Designing a minibinder against gene 4.5 protein

An arginine stands out on gene 4.5 protein of Enterobacteria phage T3, at a spot where a loop and a helix of a 94-residue minibinder converge. The rest of the site is mostly helical, a hydrophobic strip with acidic residues at both ends.

Target sequence: MSKSIKHANTIRLPDTADQFARRVHINVRGEKVTMVYRWKDHKSPKAHTQRMTLDDKQVGRLMGALTMAADNVVGDNRERLVEFGAGMQEIIEK

Starting binder: DEEKLRRIRQLLAEVEALLDRLARAAKDPKASVSEILGIMIRAINKWAAAKRLLSEVPPSPEKRRLAAEYKRLVQKFKQILKDEEAMAEKLDAQ

Modelled complex:
């Protein structure tokens, strides 16, 4: 592989009724941001993979949209703010 | 190299200023939760830039000092989140 993935961050998600070992990877691949969702089901030993490669404008839209959604969800709720902060703290500590 | 170290120093100083604002807000029952979230996001962006630059500079006494400062600021943020949690519990216990 002539270029490795850089700045990988993994967000692990709880199981659902039919998806297990769920995780989202945020990678830089070939100078583009890539989001990769991986999960397993009961029927296959291989993880399922869905990849989205985003150009710069799409990354900007995603960042803006997530910021707006987070603000809306948090509202005036300090307990939810603490949970958002804990997630941010984990990213900077790694 | 000297320029990167200078930039890291500046970024960490800016992070600490933002953390000082967060520390005051954690003690203020009337602080705007939305504003706190915005300050956290600003700090994370500066932290990310500092971490990247730290990975790019060769070992040196100044690099070691700045890396230690980075870790100190992470611990400061952890304490601020504990203070926010305590404030949330206090407000719920009315």
């Amino acid at each position: 592989m002539s270029k490795s993935i850089k700045h990988a961050n993994t967000i692990r998600l709880p199981d659902t009724a039919d998806q297990f070992a769920r995780r989202v990877h945020i990678n830089v691949r070939g100078e583009k941001v890539t989001m990769v969702y991986r999960w397993k089901d009961h029927k296959s030993p291989k993880a399922h993979t869905q990849r989205m490669t985003l150009d710069d404008k799409q990354v900007g839209r995603l960042m803006g949209a997530l910021t707006m959604a987070a603000d809306n969800v948090v509202g005036d709720n300090r307990e939810r703010l603490v949970e958002f902060g804990a997630g941010m703290q984990e990213i900077i500590e790694k | 190299d000297e320029e990167k170290l200078r930039r890291i120093r500046q970024l960490l100083a800016e992070v600490e200023a933002l953390l000082d604002r967060l520390a005051r807000a954690a003690k203020d029952p009337k602080a705007s939760v939305s504003e706190i979230l915005g300050i956290m996001i600003r700090a994370i962006n500066k932290w990310a830039a500092a971490k990247r630059l730290l990975s790019e500079v060769p070992p040196s006494p100044e690099k070691r000092r700045l890396a230690a400062e980075y870790k100190r600021l992470v611990q400061k943020f952890k304490q601020i989140l504990k203070d926010e949690e305590a404030m949330a519990e206090k407000l719920d216990a009315q």

The structures here are computed rather than measured, so every effect on binding is a prediction.

At the start, target R78 forms a salt bridge with binder E84 and a hydrogen bond with the backbone of binder D28. The binder's second helix lies along target L81, M88 and I92, while its third covers target V82, G85, Q89 and E93. Each round edits the parent, the best binder so far, and is judged against it.

Round 1. What happens with L37R/I44F, both in the second helix?

Result: The pair is predicted to stabilize the complex and becomes the parent. L37 only packs against target A70, D71 and L81. R37 forms a salt bridge with target D71, hydrogen bonds to the backbone of target G75 and rests against target V74, L81 and F84, although binder S34 loses its bond to D71. F44 keeps target M88 and I92 and also reaches I91. Charge pairing and fuller hydrophobic packing may both contribute.

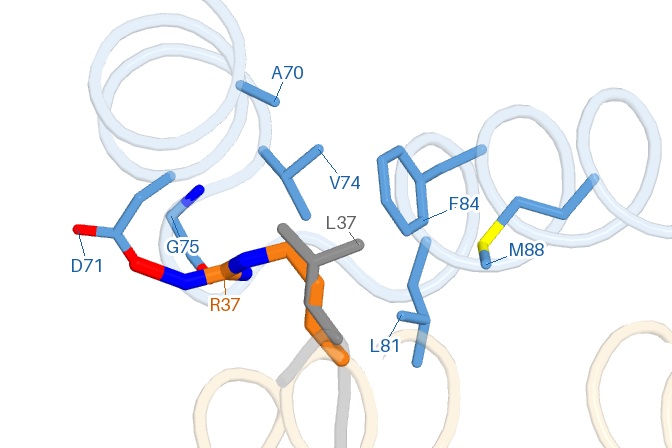
L37R is shown near target D71, V74, G75, L81 and F84, with the old side chain gray, the new one orange and target residues blue. The close-ups each come from a single predicted structure, whose polar contacts are dashed; only those that persist from model to model count as bonds in the text.

Round 2. How does R21E/D28N, in the first helix and the following loop, compare?

Result: Predicted stability is about the same, and the parent stays. Position 21 makes no lasting target contact with either charge. Position 28 bonds to target R78 through its backbone, which asparagine supplies just as aspartate does.

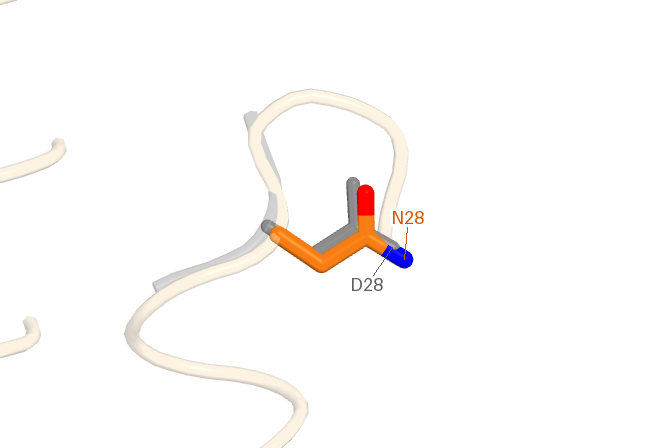
D28N is shown, with no target residue near enough to draw.

Round 3. What follows from R37I/S55Y in the second helix?

Result: These edits are predicted to destabilize the complex greatly and are dropped. The variant cannot be placed reliably, so its contacts are unknown. Isoleucine cannot replace the salt bridge from R37 to target D71, a plausible cause, but a tyrosine where S55 only grazes target H7 could also matter.

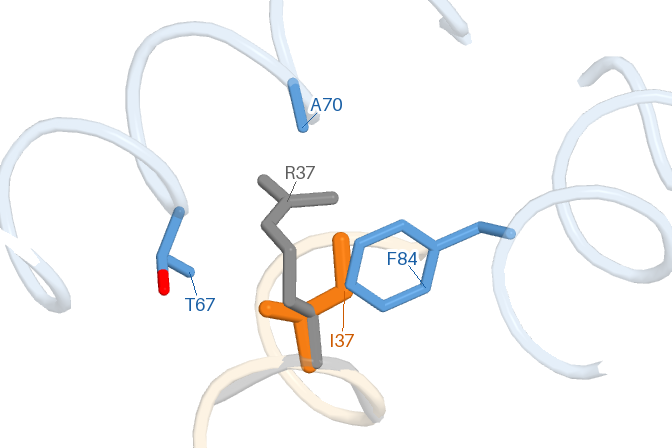
R37I is shown with target T67, A70 and F84, the old binder overlaid on the new pose.

Round 4. What does R37K/I41V do on neighboring turns of that helix?

Result: The modelled complex is about as stable as before, so the parent is retained. K37 keeps the salt bridge to target D71 but lacks arginine's bond to the backbone of target G75. V41 touches target F84 as I41 does. A positive charge on a long chain seems to be what counts at 37.

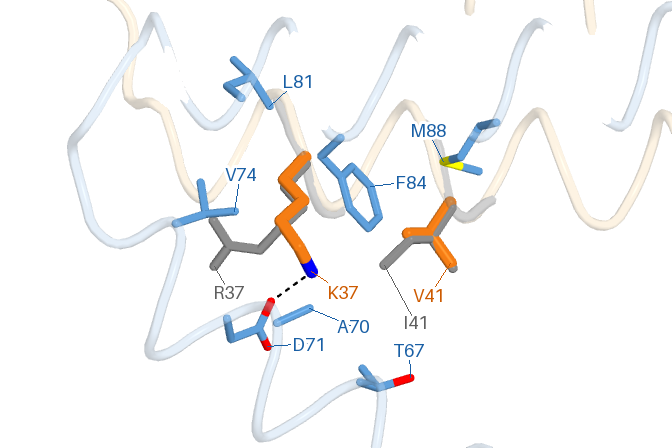
R37K/I41V is shown among target D71, V74, L81 and F84.

Round 5. How does the binder fare with I41Y/F44I, midway along the second helix?

Result: The combination is predicted to destabilize the complex and is set aside. Y41 keeps target F84, adds T67 and M88, and hydrogen bonds to D71. I44, however, loses the phenylalanine's reach to target I91, and binder F77 slips off target G85 and I92. Lost packing may outweigh the new contacts, though neither edit is tested alone.

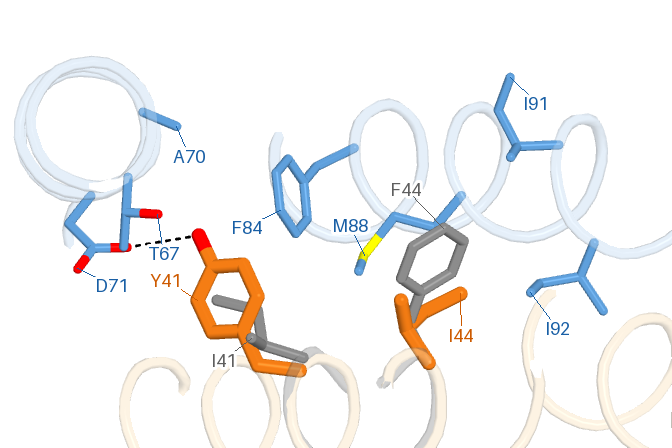
I41Y/F44I is shown with target T67, D71, F84, M88, I91 and I92.

Round 6. What comes of V33Y/V74Y, a tyrosine in each contacting helix?

Result: A large destabilization is predicted, and the parent stands. Binder V33 normally nestles against target D76, R78 and L81, and binder V74 against target E93. Either ring may be too bulky for its place, but the model offers no dependable arrangement to check.

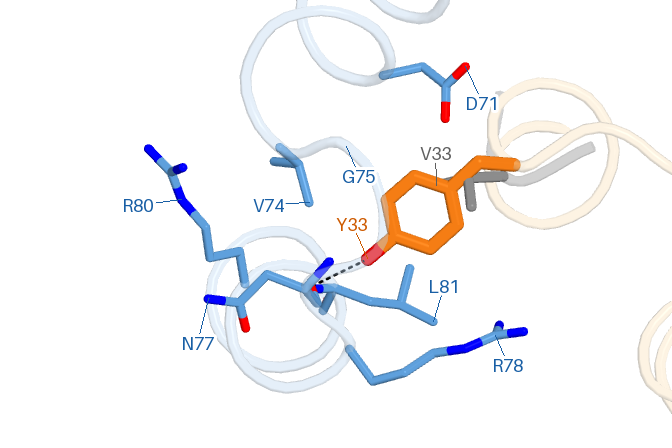
V33Y is shown near target N77, R78 and L81, with the old binder superimposed on the new pose.

Round 7. What is the effect of V74M/A88K in the third helix?

Result: This pair is predicted to destabilize the complex severely and is not kept. Its docking is too uncertain to read contacts from. In the parent, A88 lies against target R78, where lysine could bring crowding and charge repulsion. Methionine may also fit less well than valine beside target E93.

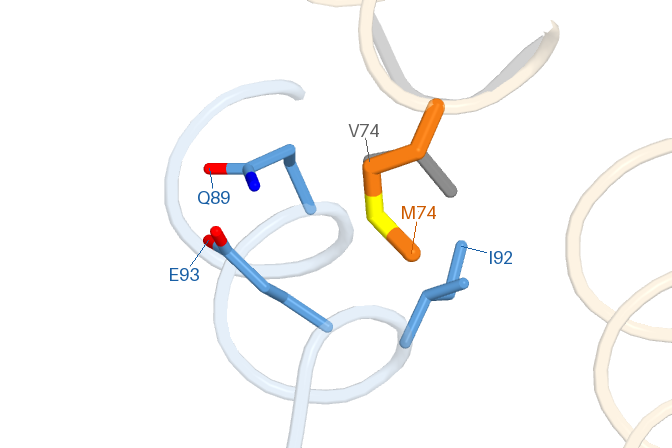
V74M is shown beside target Q89, I92 and E93.

Round 8. Where does I41P/A88W leave the design?

Result: The complex is predicted to be far less stable, so the parent remains. No trustworthy binding geometry emerges. Proline lacks the backbone hydrogen a helix needs and may distort the stretch where I41 meets target F84, while tryptophan may overfill alanine's place against target R78.

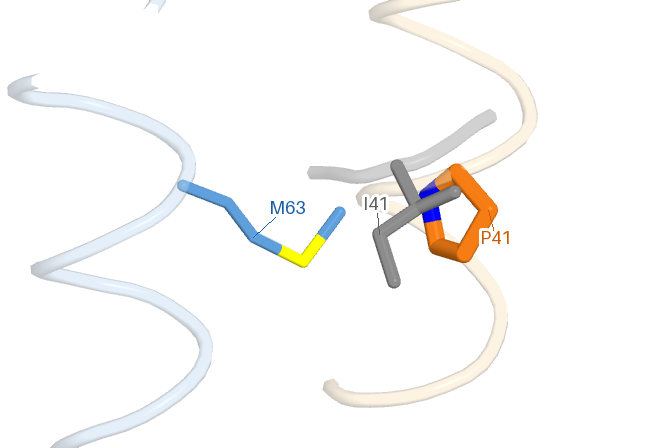
I41P is shown with target M63, the old binder laid over the new pose.

Round 9. What if the edits are paired as V74Y/A88W?

Result: Together they are predicted to destabilize the complex greatly, and both are discarded. Large rings replace small side chains that face target E93 and R78, and the binder's position becomes uncertain. Crowding would fit rounds 6 through 9, though none isolates either position.

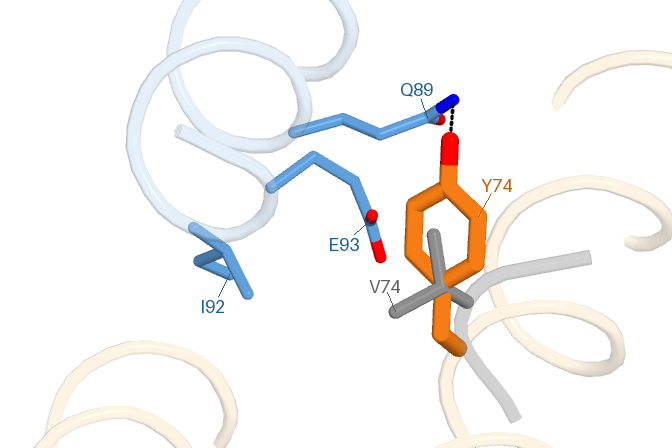
V74Y is shown with target Q89, I92 and E93.

Round 10. How does P29Q/L81I, in the loop and third helix, turn out?

Result: The edits are predicted to destabilize the complex and go no further. Q29 gains a backbone hydrogen bond to target R78, which proline only brushes. Binder I81 keeps target G85 but trades Q89 for A86, and binder R37 loses touch with target L81. Altered packing or a looser loop without proline might be responsible.

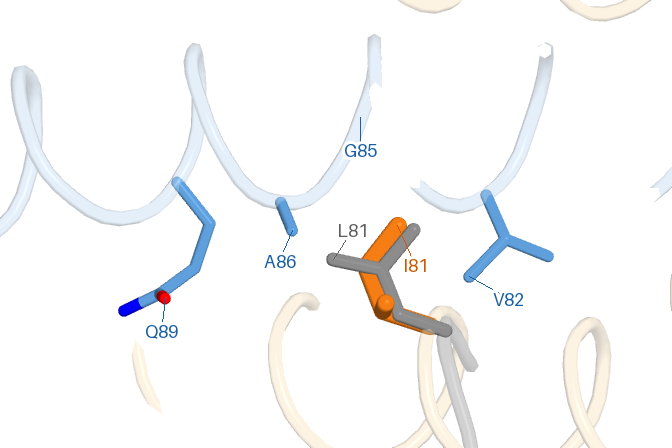
L81I is shown facing target V82, G85, A86 and Q89.

Round 11. What does W47F/Q75K do near the end of the target chain?

Result: Computed stability hardly moves, and the parent is unchanged. F47 covers target I92 as tryptophan does, suggesting that a smaller ring suffices. Q75 scarcely reaches target E93, and K75 forms no lasting pair with it. Elsewhere, binder K78 loses its salt bridge to E93 while binder I41 gains target M88.

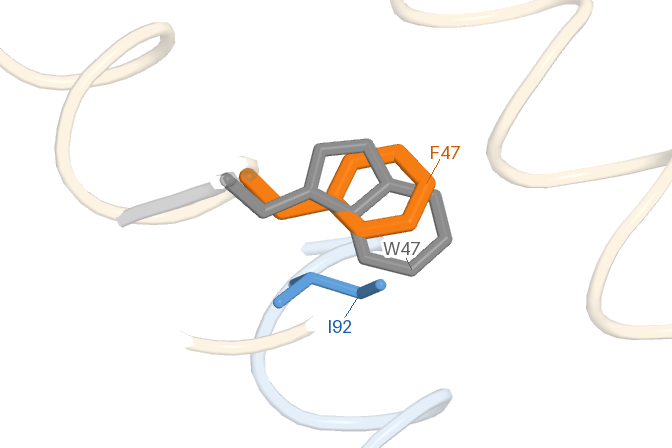
W47F is shown next to target I92.

Round 12. What happens with S34R/E89K, in the second and third helices?

Result: The pair is predicted to stabilize the complex slightly and is carried forward. S34 only skims target D71 and G75, whereas R34 forms salt bridges with target D71 and D76 and leans on G75. Position 89 has no persistent target contact before or after. The new bridges are the likelier explanation, though the shift in overall charge could contribute.

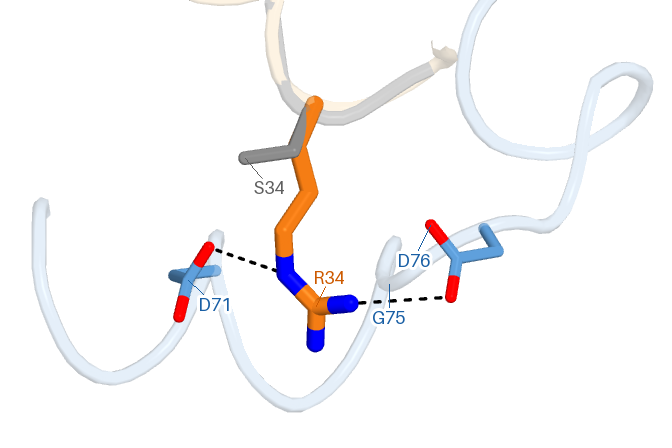
S34R is shown with target D71, G75 and D76.

Round 13. How does A25L/D92R, late in the first and third helices, compare?

Result: It is predicted to leave stability essentially unchanged and is not adopted. R92 forms a salt bridge with target E79 where the parent's D92 has no steady partner. The backbone of L25 bonds to target R78, which A25 merely grazes. These added contacts do not explain the flat outcome.

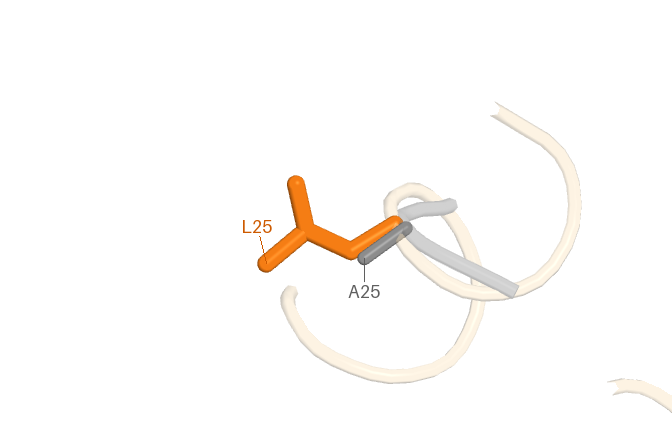
A25L is shown, with no target residue within drawing range.

Round 14. What follows from D28E/I36W, in the loop and second helix?

Result: Destabilization is predicted, so the parent holds. E28 preserves the backbone bond to target R78, and W36 meets target L81 as isoleucine does. Despite some gains elsewhere, binder K51 loses its bond to the backbone of target K94, and binder M87 leaves R78. The bulky ring may shift how the helices sit.

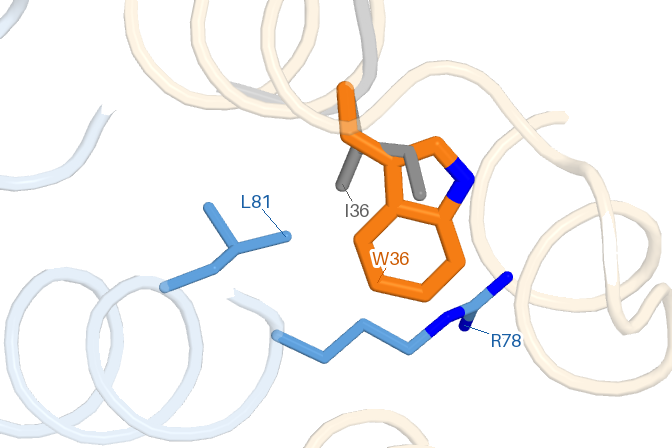
I36W is shown beside target R78 and L81.

Round 15. What does I36M/E85L do across the two contacting helices?

Result: These edits are predicted to stabilize the complex slightly, giving a new parent. Both keep their predecessors' partners, target L81 for M36 and target V82 for L85. Nearby, binder E84 gains packing against target R78 and L81, and binder L81 reaches target A86. Flexible methionine may settle more easily, and leucine plausibly suits a valine neighbor better than glutamate does.

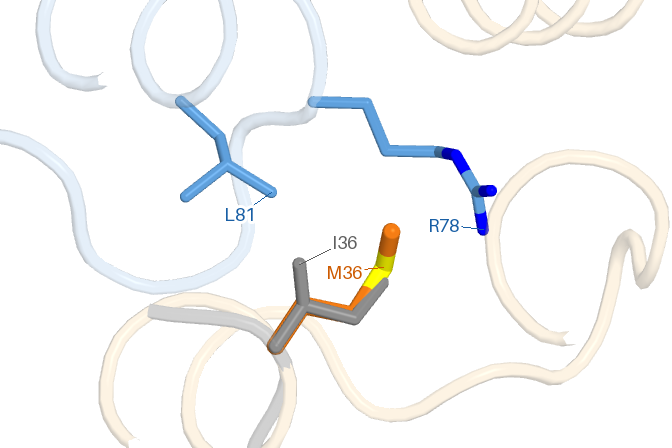
I36M is shown with target R78 and L81.

Round 16. What is the effect of D28W/V74N, in the loop and third helix?

Result: Predicted stability stays about level, and the parent is kept. W28 retains the backbone bond to target R78. N74 touches target E93 as valine does and adds a hydrogen bond to target Q89, suggesting that this position accepts a compact polar residue.

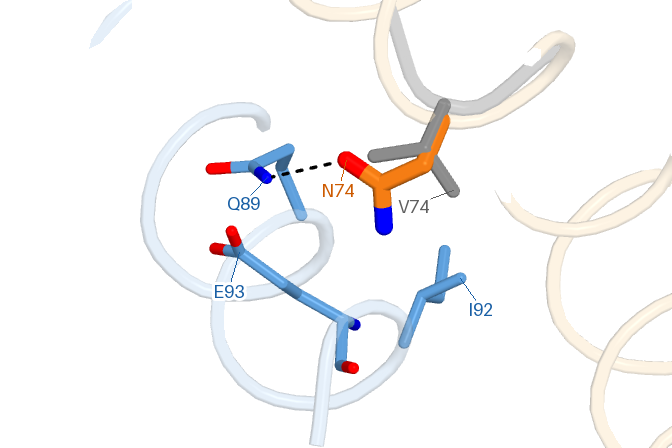
V74N is shown near target Q89, I92 and E93.

The best design is the one from round 15, which carries S34R/I36M/L37R/I44F/E85L. It is predicted to form a far more stable complex than the start, and its interface is modelled with confidence.

Final binder: DEEKLRRIRQLLAEVEALLDRLARAAKDPKASVREMRGIMIRAFNKWAAAKRLLSEVPPSPEKRRLAAEYKRLVQKFKQILKDELAMAKKLDAQ

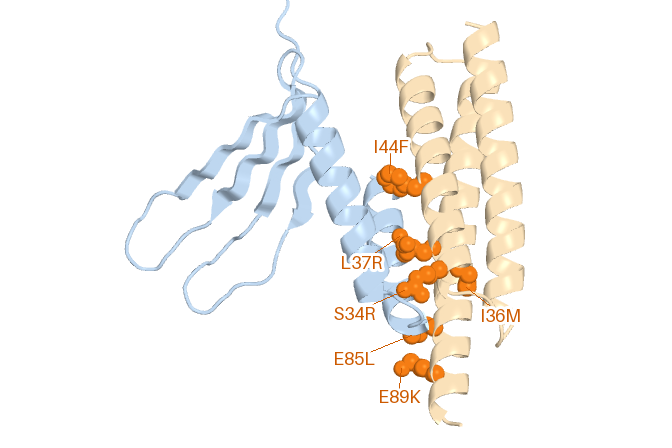
The whole final complex is shown with the target pale blue, the binder pale orange and side chains that differ from the start as orange spheres.

Against this target, the predictions favor long, positive side chains at binder positions 34 and 37, facing the acidic patch of target D71 and D76. Along the hydrophobic strip they favor binder M36 against target L81, L85 against target V82, and F44 against target M88, I91 and I92, although these preferences all come from paired edits. Isoleucine or valine serves at binder position 41, and tryptophan or phenylalanine at 47. Target R78 is held by binder E84 and by backbone around the loop, where the side chain at 28 appears to matter little.

The predictions also favor keeping binder positions 33, 74 and 88 compact. They disfavor variants that remove the charge at 37, place proline at 41 or tryptophan at 36, or combine P29Q with L81I. An extra hydrogen bond or salt bridge at the rim does not necessarily improve predicted binding.